# Meeting the acidic face of a bacterial flavodoxin

Some protein surfaces offer a binder greasy pockets. This one offers mostly negative charge. The target is a bacterial flavodoxin, one of a family of small electron-transfer proteins that carry a flavin cofactor. The site is rich in aspartate and glutamate, with a few threonines and exposed aromatic rings between them. A binder needs positive charge to answer the acids, but charge alone makes poor use of the rings and threonines. The problem is deciding where each kind of side chain belongs.

The binder is an 84-residue minibinder that meets the site with its first two helices. Each round below changes one or two residues in the parent sequence, meaning the best design so far. All structures and binding effects here are computed estimates, and only experiments could confirm them.

Target, flavodoxin: MKVGIFYGSTTGNTENVANEICGMISGSQVAPIDGAEKADLESCDLLFFGASTWGLGELQDDWADALTMLRSANLKGKKVALFGLGDQETYSGTFVDGIKDIHDAAVEAGATIVGKCSSDGYDFQSSEAFVDDQFLGLPLDEENQSEMTGERIKEWVGQVLEESK

Starting binder, the first parent sequence: VSKSKHKKRKERRKRYKKKKYELQQKTVKKMREEGVSKEKIIEFKLLMHLAFDIVMENDSDDDNAEKFFKDVIKAFLKYVGLLQ

Here is the predicted structure of the unmutated complex.
Amino acid sequence: MKVGIFYGSTTGNTENVANEICGMISGSQVAPIDGAEKADLESCDLLFFGASTWGLGELQDDWADALTMLRSANLKGKKVALFGLGDQETYSGTFVDGIKDIHDAAVEAGATIVGKCSSDGYDFQSSEAFVDDQFLGLPLDEENQSEMTGERIKEWVGQVLEESK
Amino acid sequence: VSKSKHKKRKERRKRYKKKKYELQQKTVKKMREEGVSKEKIIEFKLLMHLAFDIVMENDSDDDNAEKFFKDVIKAFLKYVGLLQ
Repeated sequence: MKVGIFYGSTTGNTENVANEICGMISGSQVAPIDGAEKADLESCDLLFFGASTWGLGELQDDWADALTMLRSANLKGKKVALFGLGDQETYSGTFVDGIKDIHDAAVEAGATIVGKCSSDGYDFQSSEAFVDDQFLGLPLDEENQSEMTGERIKEWVGQVLEESK
Repeated sequence: VSKSKHKKRKERRKRYKKKKYELQQKTVKKMREEGVSKEKIIEFKLLMHLAFDIVMENDSDDDNAEKFFKDVIKAFLKYVGLLQ
């Protein structure tokens, strides 16, 4: 099983999380989404896509540019797990909204989404990424809950790998 | 022969997001160390987001954008009593 981790990071926080996921999965590869081509995605069996949400619900800039490429990929038979960084206190009405657009583009490309999460342990008002009582991926908050990030990633990667079997 | 206007604007946007974040987080660290309330820190982060929007709407160069972020920070530090 070939695992690829693709991130969009403006300030480095999402890149740090991507590297941590990479360290937990032997043989996985991590790369920025900036400059990635659909063949890079199509070569993987399990894909992790990570982005921060900027300000009031804005998708990270590299991912915003990559959505057309992602939609054009053939991801049928592949699994996609999403992770998003946000500030649930300051931007409580748009917490991790940015991963919604990535989710929708991956589904359009034919991917099966894995790694949906409950809202347990989060305190926010609303999110575009919270659908049918689940987050579409793993939310992370380095501003307010950074001490929880390590364990959240560890448990979630275990969940994603189990769901990808 | 010039770079596309879209690519230049995107790169400027990313640079200013990064600069704003660096200055913001340095100030947040100081305010936390000085015992500034969580509510005032949220207020500050929202103000810095507004400052970013203003910078992007104006024809600012990098030096003017950085100066504006610093001036907003100074004003907020005076407001919370950490600067004269």

## K45→A and H49→A

Both mutations shorten side chains on the binder's helix 2. The double mutant is far less likely to bind, by the model, so the parent sequence stays. In the parent, K45 forms salt bridges with the target's D87 and E143 and rests against T90, while H49 packs on G55. With both alanines, the model no longer places the binder dependably. Alanine has no charge to offer the acids, which may be part of the reason, but the two changes can't be separated.

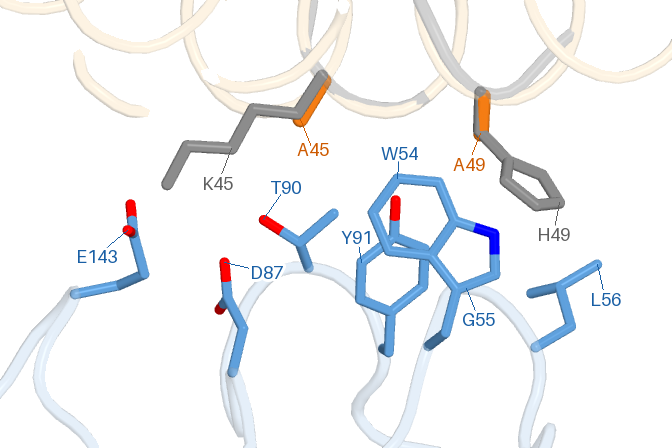
K45→A and H49→A, with the old side chains in gray, the new ones in orange and target residues including D87, T90, E143 and G55 in blue. In every panel, a dashed line is a polar contact in that particular model; the text follows the consensus of the predictions, so the two can differ.

## Y21→S and I42→Y

Y21 sits on helix 1 and I42 on helix 2. Changing both makes predicted binding far weaker, and the parent is kept. Y21 packs on the target's T11 and hydrogen-bonds to N13 and E143; I42 lies against E89. The mutant has no reliable predicted placement. Serine is probably too small to replace tyrosine's reach and ring, though the tyrosine at 42 may share the blame.

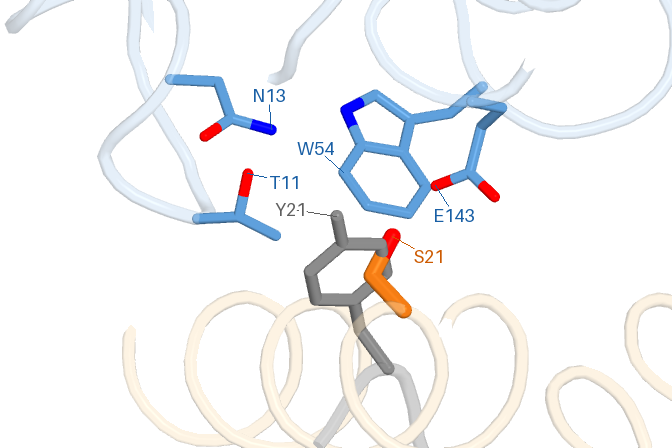
Y21→S, with the target's T11, N13, W54 and E143.

## D61→E

This is the binder's own D61, in a loop, not the target's D61. Lengthening it to glutamate leaves the modelled interaction about where it was, and the parent doesn't change. Neither side chain holds a steady contact with the target, and both carry the same negative charge, so a flat result is unsurprising.

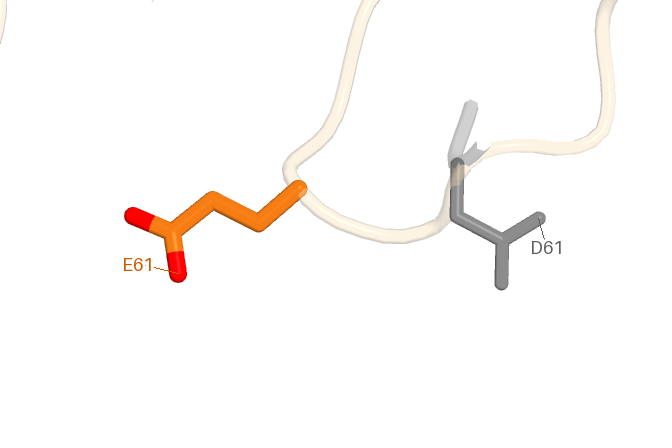
D61→E in the binder's loop, with no target residue close enough to be drawn.

## K20→E

Here a positive residue on helix 1 becomes negative. The model rates the mutant more likely to bind, and E20 enters the parent sequence. Neither K20 nor E20 touches the target steadily. What changes is elsewhere: the binder's H6 now packs on and hydrogen-bonds to the target's D65. The contacts don't show how a change at position 20 would bring that about, so the cause remains open.

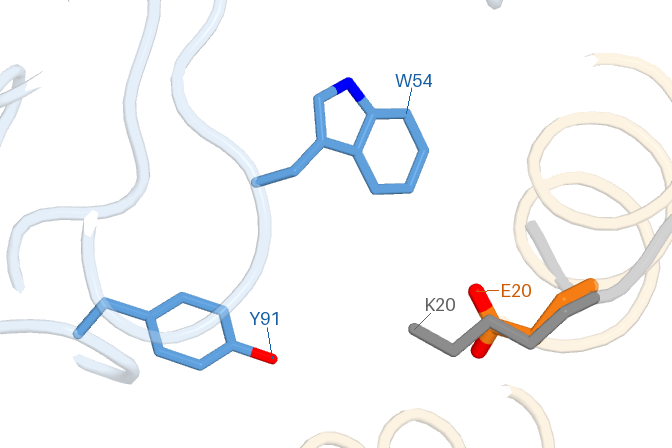
K20→E, with the target's W54 and Y91.

## Q25→A

Q25, further along helix 1, loses its polar side chain. Predicted binding gets weaker, and the parent stands. Q25 hydrogen-bonds to the target's E143, while A25 makes no steady contact. K14 also stops packing on T10. The simplest inference is that alanine can't replace the lost hydrogen bond.

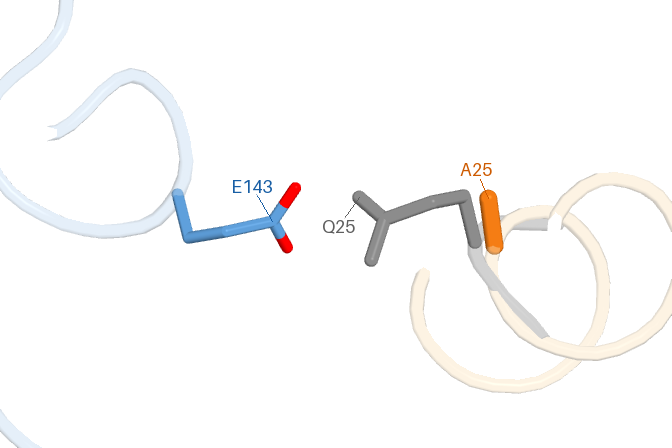
Q25→A, with the target's E143.

## R12→K and K17→R

Both mutations swap one positive residue for another on helix 1. The pair is predicted to bind about as well as the parent, which is retained. Position 12 has no steady target contact either way. K17 packs on the target's T10 and W54 and pairs with D61; R17 keeps W54 and D61, adds a salt bridge with E58, and gives up T10. Y21 gains packing on W54, but the binder's D53 now sits near E58, negative beside negative. These gains and losses may roughly cancel.

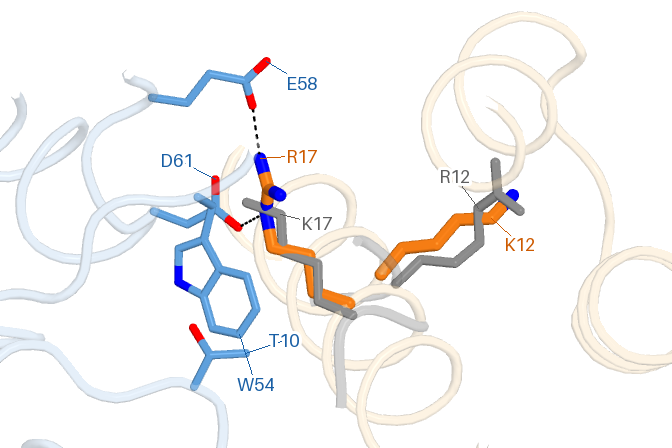
K17→R and R12→K, with the target's T10, W54, E58 and D61.

## K45→D

Position 45 returns, this time alone and with its charge reversed. The mutant is far less likely to bind, by the model, so K45 remains. Its salt bridges with the target's D87 and E143 disappear, along with its packing on T90. D45 instead packs on and hydrogen-bonds to Y91, and the whole binder shifts. Some new contacts form, including a salt bridge between R32 and D87, but H6 loses D65 and K10 loses D62. A negative side chain is likely to be repelled by the acids that lysine had been pairing with.

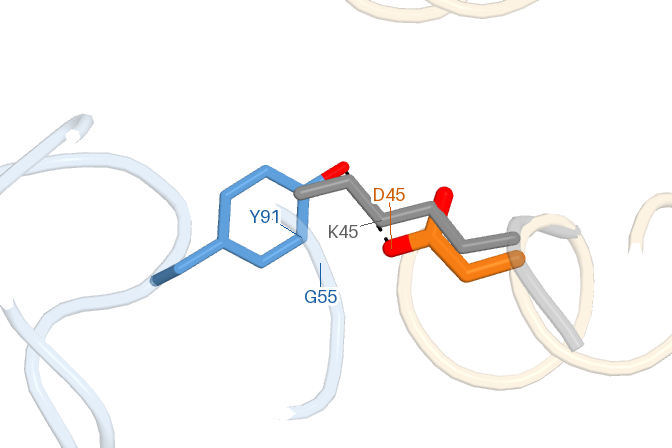
K45→D, with the target's G55 and Y91.

## R13→E and K18→R

On helix 1, one mutation reverses a charge and the other preserves it. Together they weaken the modelled interaction, and the parent is unchanged. R13 had a salt bridge with the target's D61; E13 places a negative charge near that same acid. R18 does better than K18, which made only slight contact: it packs on T10 and hydrogen-bonds to its backbone. K10 loses its salt bridge with D34, however, and K14 loses its packing on T10 and D61. Repulsion at position 13 is a plausible cause, but the pair doesn't prove it.

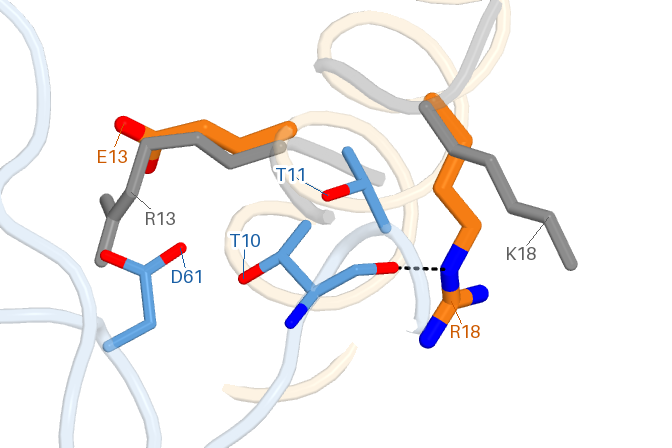
R13→E and K18→R, with the target's T10, T11 and D61.

## K17→R

Now the arginine at 17 is tried by itself. Predicted binding is essentially level with the parent, which stays in place. R17 keeps K17's packing on the target's T10 and W54 and its salt bridge with D61, and adds one with E58. Y21 also reaches W54. Against that, K14 loses T10 and the binder's D53 again lies close to E58. Either positive side chain seems to suit this spot.

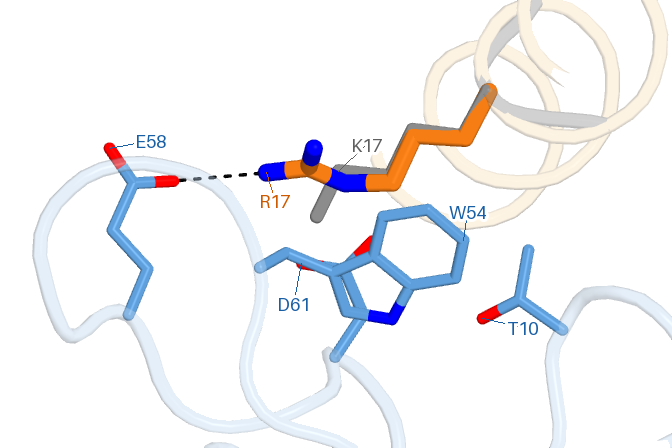
K17→R, with the target's T10, W54, E58 and D61.

## K10→N and L46→Y

One mutation removes a charge from helix 1, and the other puts a larger aromatic on helix 2. The double mutant is less likely to bind, according to the model, and isn't carried forward. K10 forms salt bridges with the target's D34, D62 and D65; N10 keeps only a hydrogen bond and packing at D65. Y46 exchanges L46's contact with T90 for one with L56 and still touches Y91, while I42 loses E89. Losing positive charge among these acids probably hurts, but Y46 could contribute too.

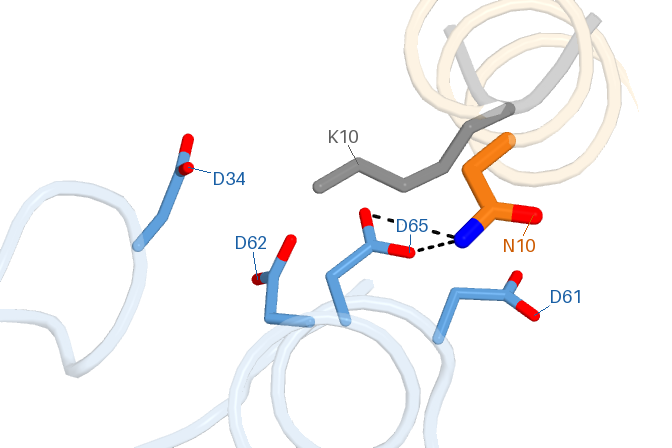
K10→N, with the target's D34, D61, D62 and D65.

## K10→Y and K45→Y

Both lysines, one on each helix, become tyrosine. The model predicts far weaker binding, and the parent is kept. K10 pairs with the target's D34, D62 and D65, and K45 with D87 and E143. With both replaced, no trustworthy placement emerges. Tyrosine is large but normally uncharged, so it can't restore those salt bridges. How the harm divides between the two sites is unknown.

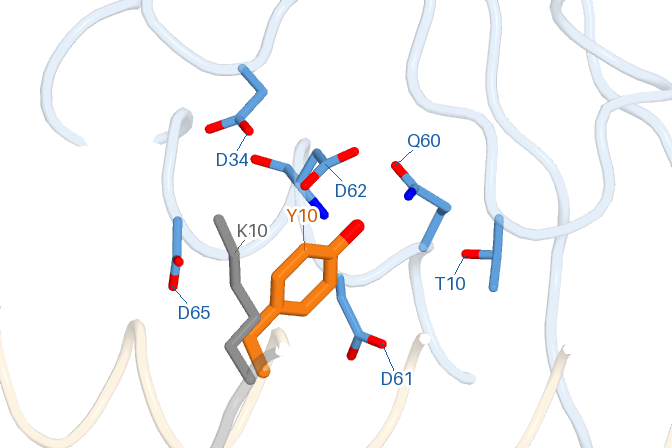
K10→Y, with target residues including D34, D61, D62 and D65.

## K14→M

On helix 1, a charged chain gives way to an uncharged, greasier one of similar length. The mutant is more likely to bind, by the model, and M14 joins the parent. K14 packed on the target's T10 and D61 and had a salt bridge with D62. M14 gives up the salt bridge but packs on all three, and the binder's H49 and F52 now pack on W54. Better packing may outweigh the lost charge here.

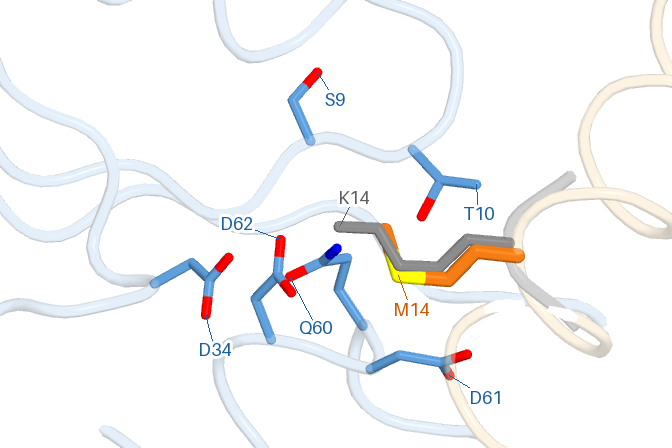
K14→M, with target residues including T10, D34, D61 and D62.

## K17→R and H49→N

The arginine at 17 comes back, paired with a smaller polar residue on helix 2. The modelled interaction gets stronger, and both mutations are carried forward. R17 still packs on the target's T10 and W54 and pairs with E58, but no longer with D61. N49 makes only slight contact with G55, L56 and Y91, where H49 had packed on W54 and G55. Y21 gains W54, F52 loses it, and the binder's D53 sits near E58. The contacts don't clearly explain the gain, and H49→N hasn't been tested alone.

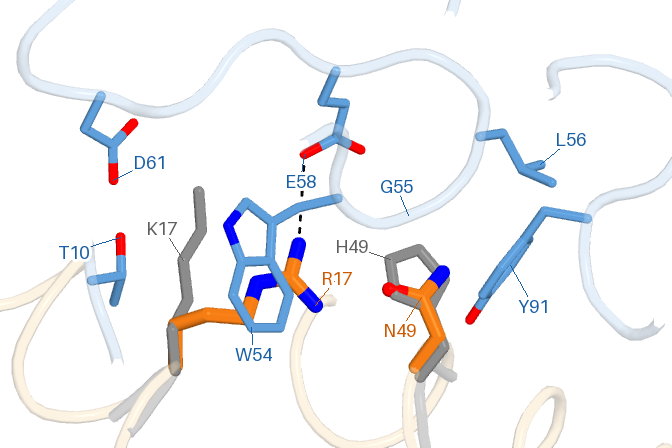
K17→R and H49→N, with target residues including T10, W54, G55, E58 and D61.

## K26→E

This mutation reverses a charge on helix 1. The prediction barely moves, and K26 stays. Neither version steadily touches the target, so the flat result fits.

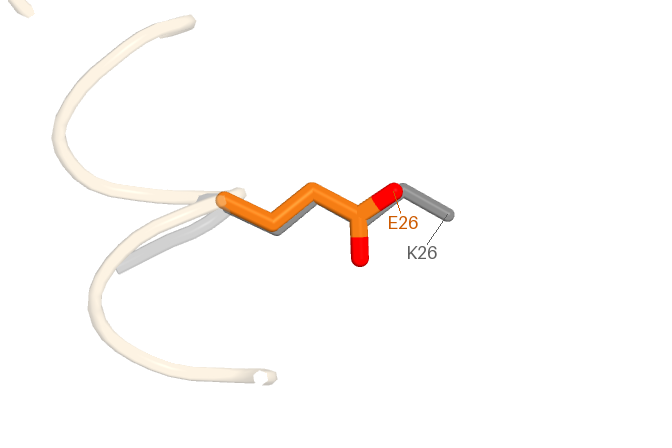
K26→E on helix 1, with no target residue close enough to be drawn.

## F44→A

A large aromatic on helix 2 is cut down to alanine. Predicted binding is about the same, and the parent is unchanged. F44 has no steady contact with the target to lose.

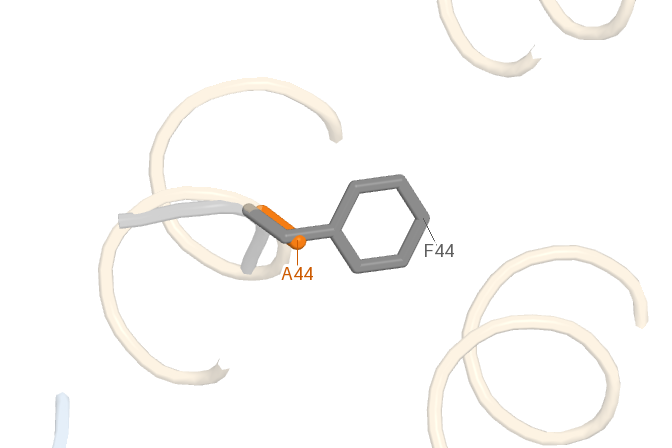
F44→A on helix 2, with no target residue close enough to be drawn.

## R15→K

One positive residue replaces another on helix 1. The model sees no real difference, and R15 is retained. Neither side chain engages the target steadily, and the charge is the same.

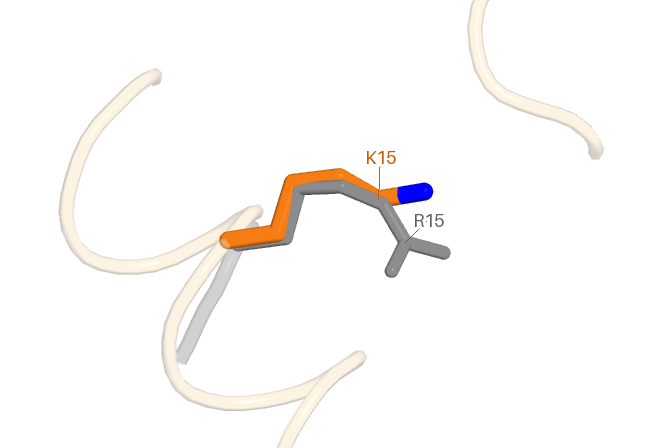
R15→K on helix 1, with no target residue close enough to be drawn.

## The best design

The best design combines K20→E, K14→M, K17→R and H49→N. It is predicted to bind far better than the starting binder.

Best binder sequence: VSKSKHKKRKERRMRYRKKEYELQQKTVKKMREEGVSKEKIIEFKLLMNLAFDIVMENDSDDDNAEKFFKDVIKAFLKYVGLLQ

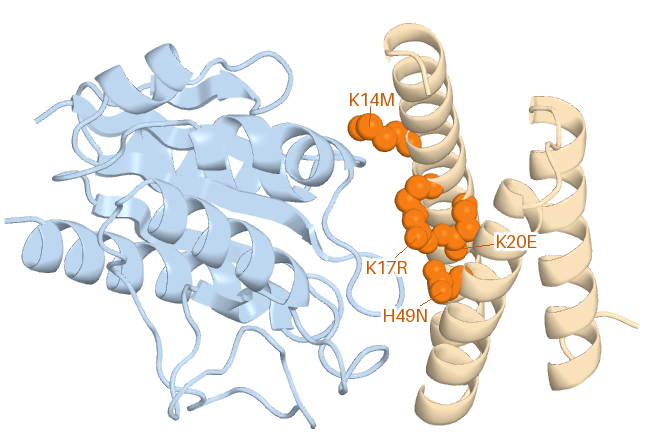
The whole complex, with the target in pale blue, the binder in pale orange and the side chains that differ from the start as orange spheres.

## What this target wants from a binder

The predictions favor positive charge where it meets acids. K45, facing the target's D87 and E143, has the clearest case: reversing its charge alone is predicted to be very costly, and the paired changes to alanine or tyrosine also fare badly. K10, near D34, D62 and D65, and R13, near E58 and D61, probably need positive charge too, though they were changed only alongside other residues. Position 17 accepts lysine or arginine.

Charge isn't the answer everywhere. At position 14, beside T10, D61 and D62, the predictions favor methionine over lysine. Q25 is worth keeping for its hydrogen bond to E143. Y21, which reaches T11, N13 and E143, looks important, but its only test was a double mutation. Asparagine at 49 is acceptable alongside R17; its own effect is unknown.

The main thing to avoid is a negative side chain facing the acids. Away from the interface, changes often matter little, but K20→E is a reminder that a residue without steady target contact can still shift the prediction.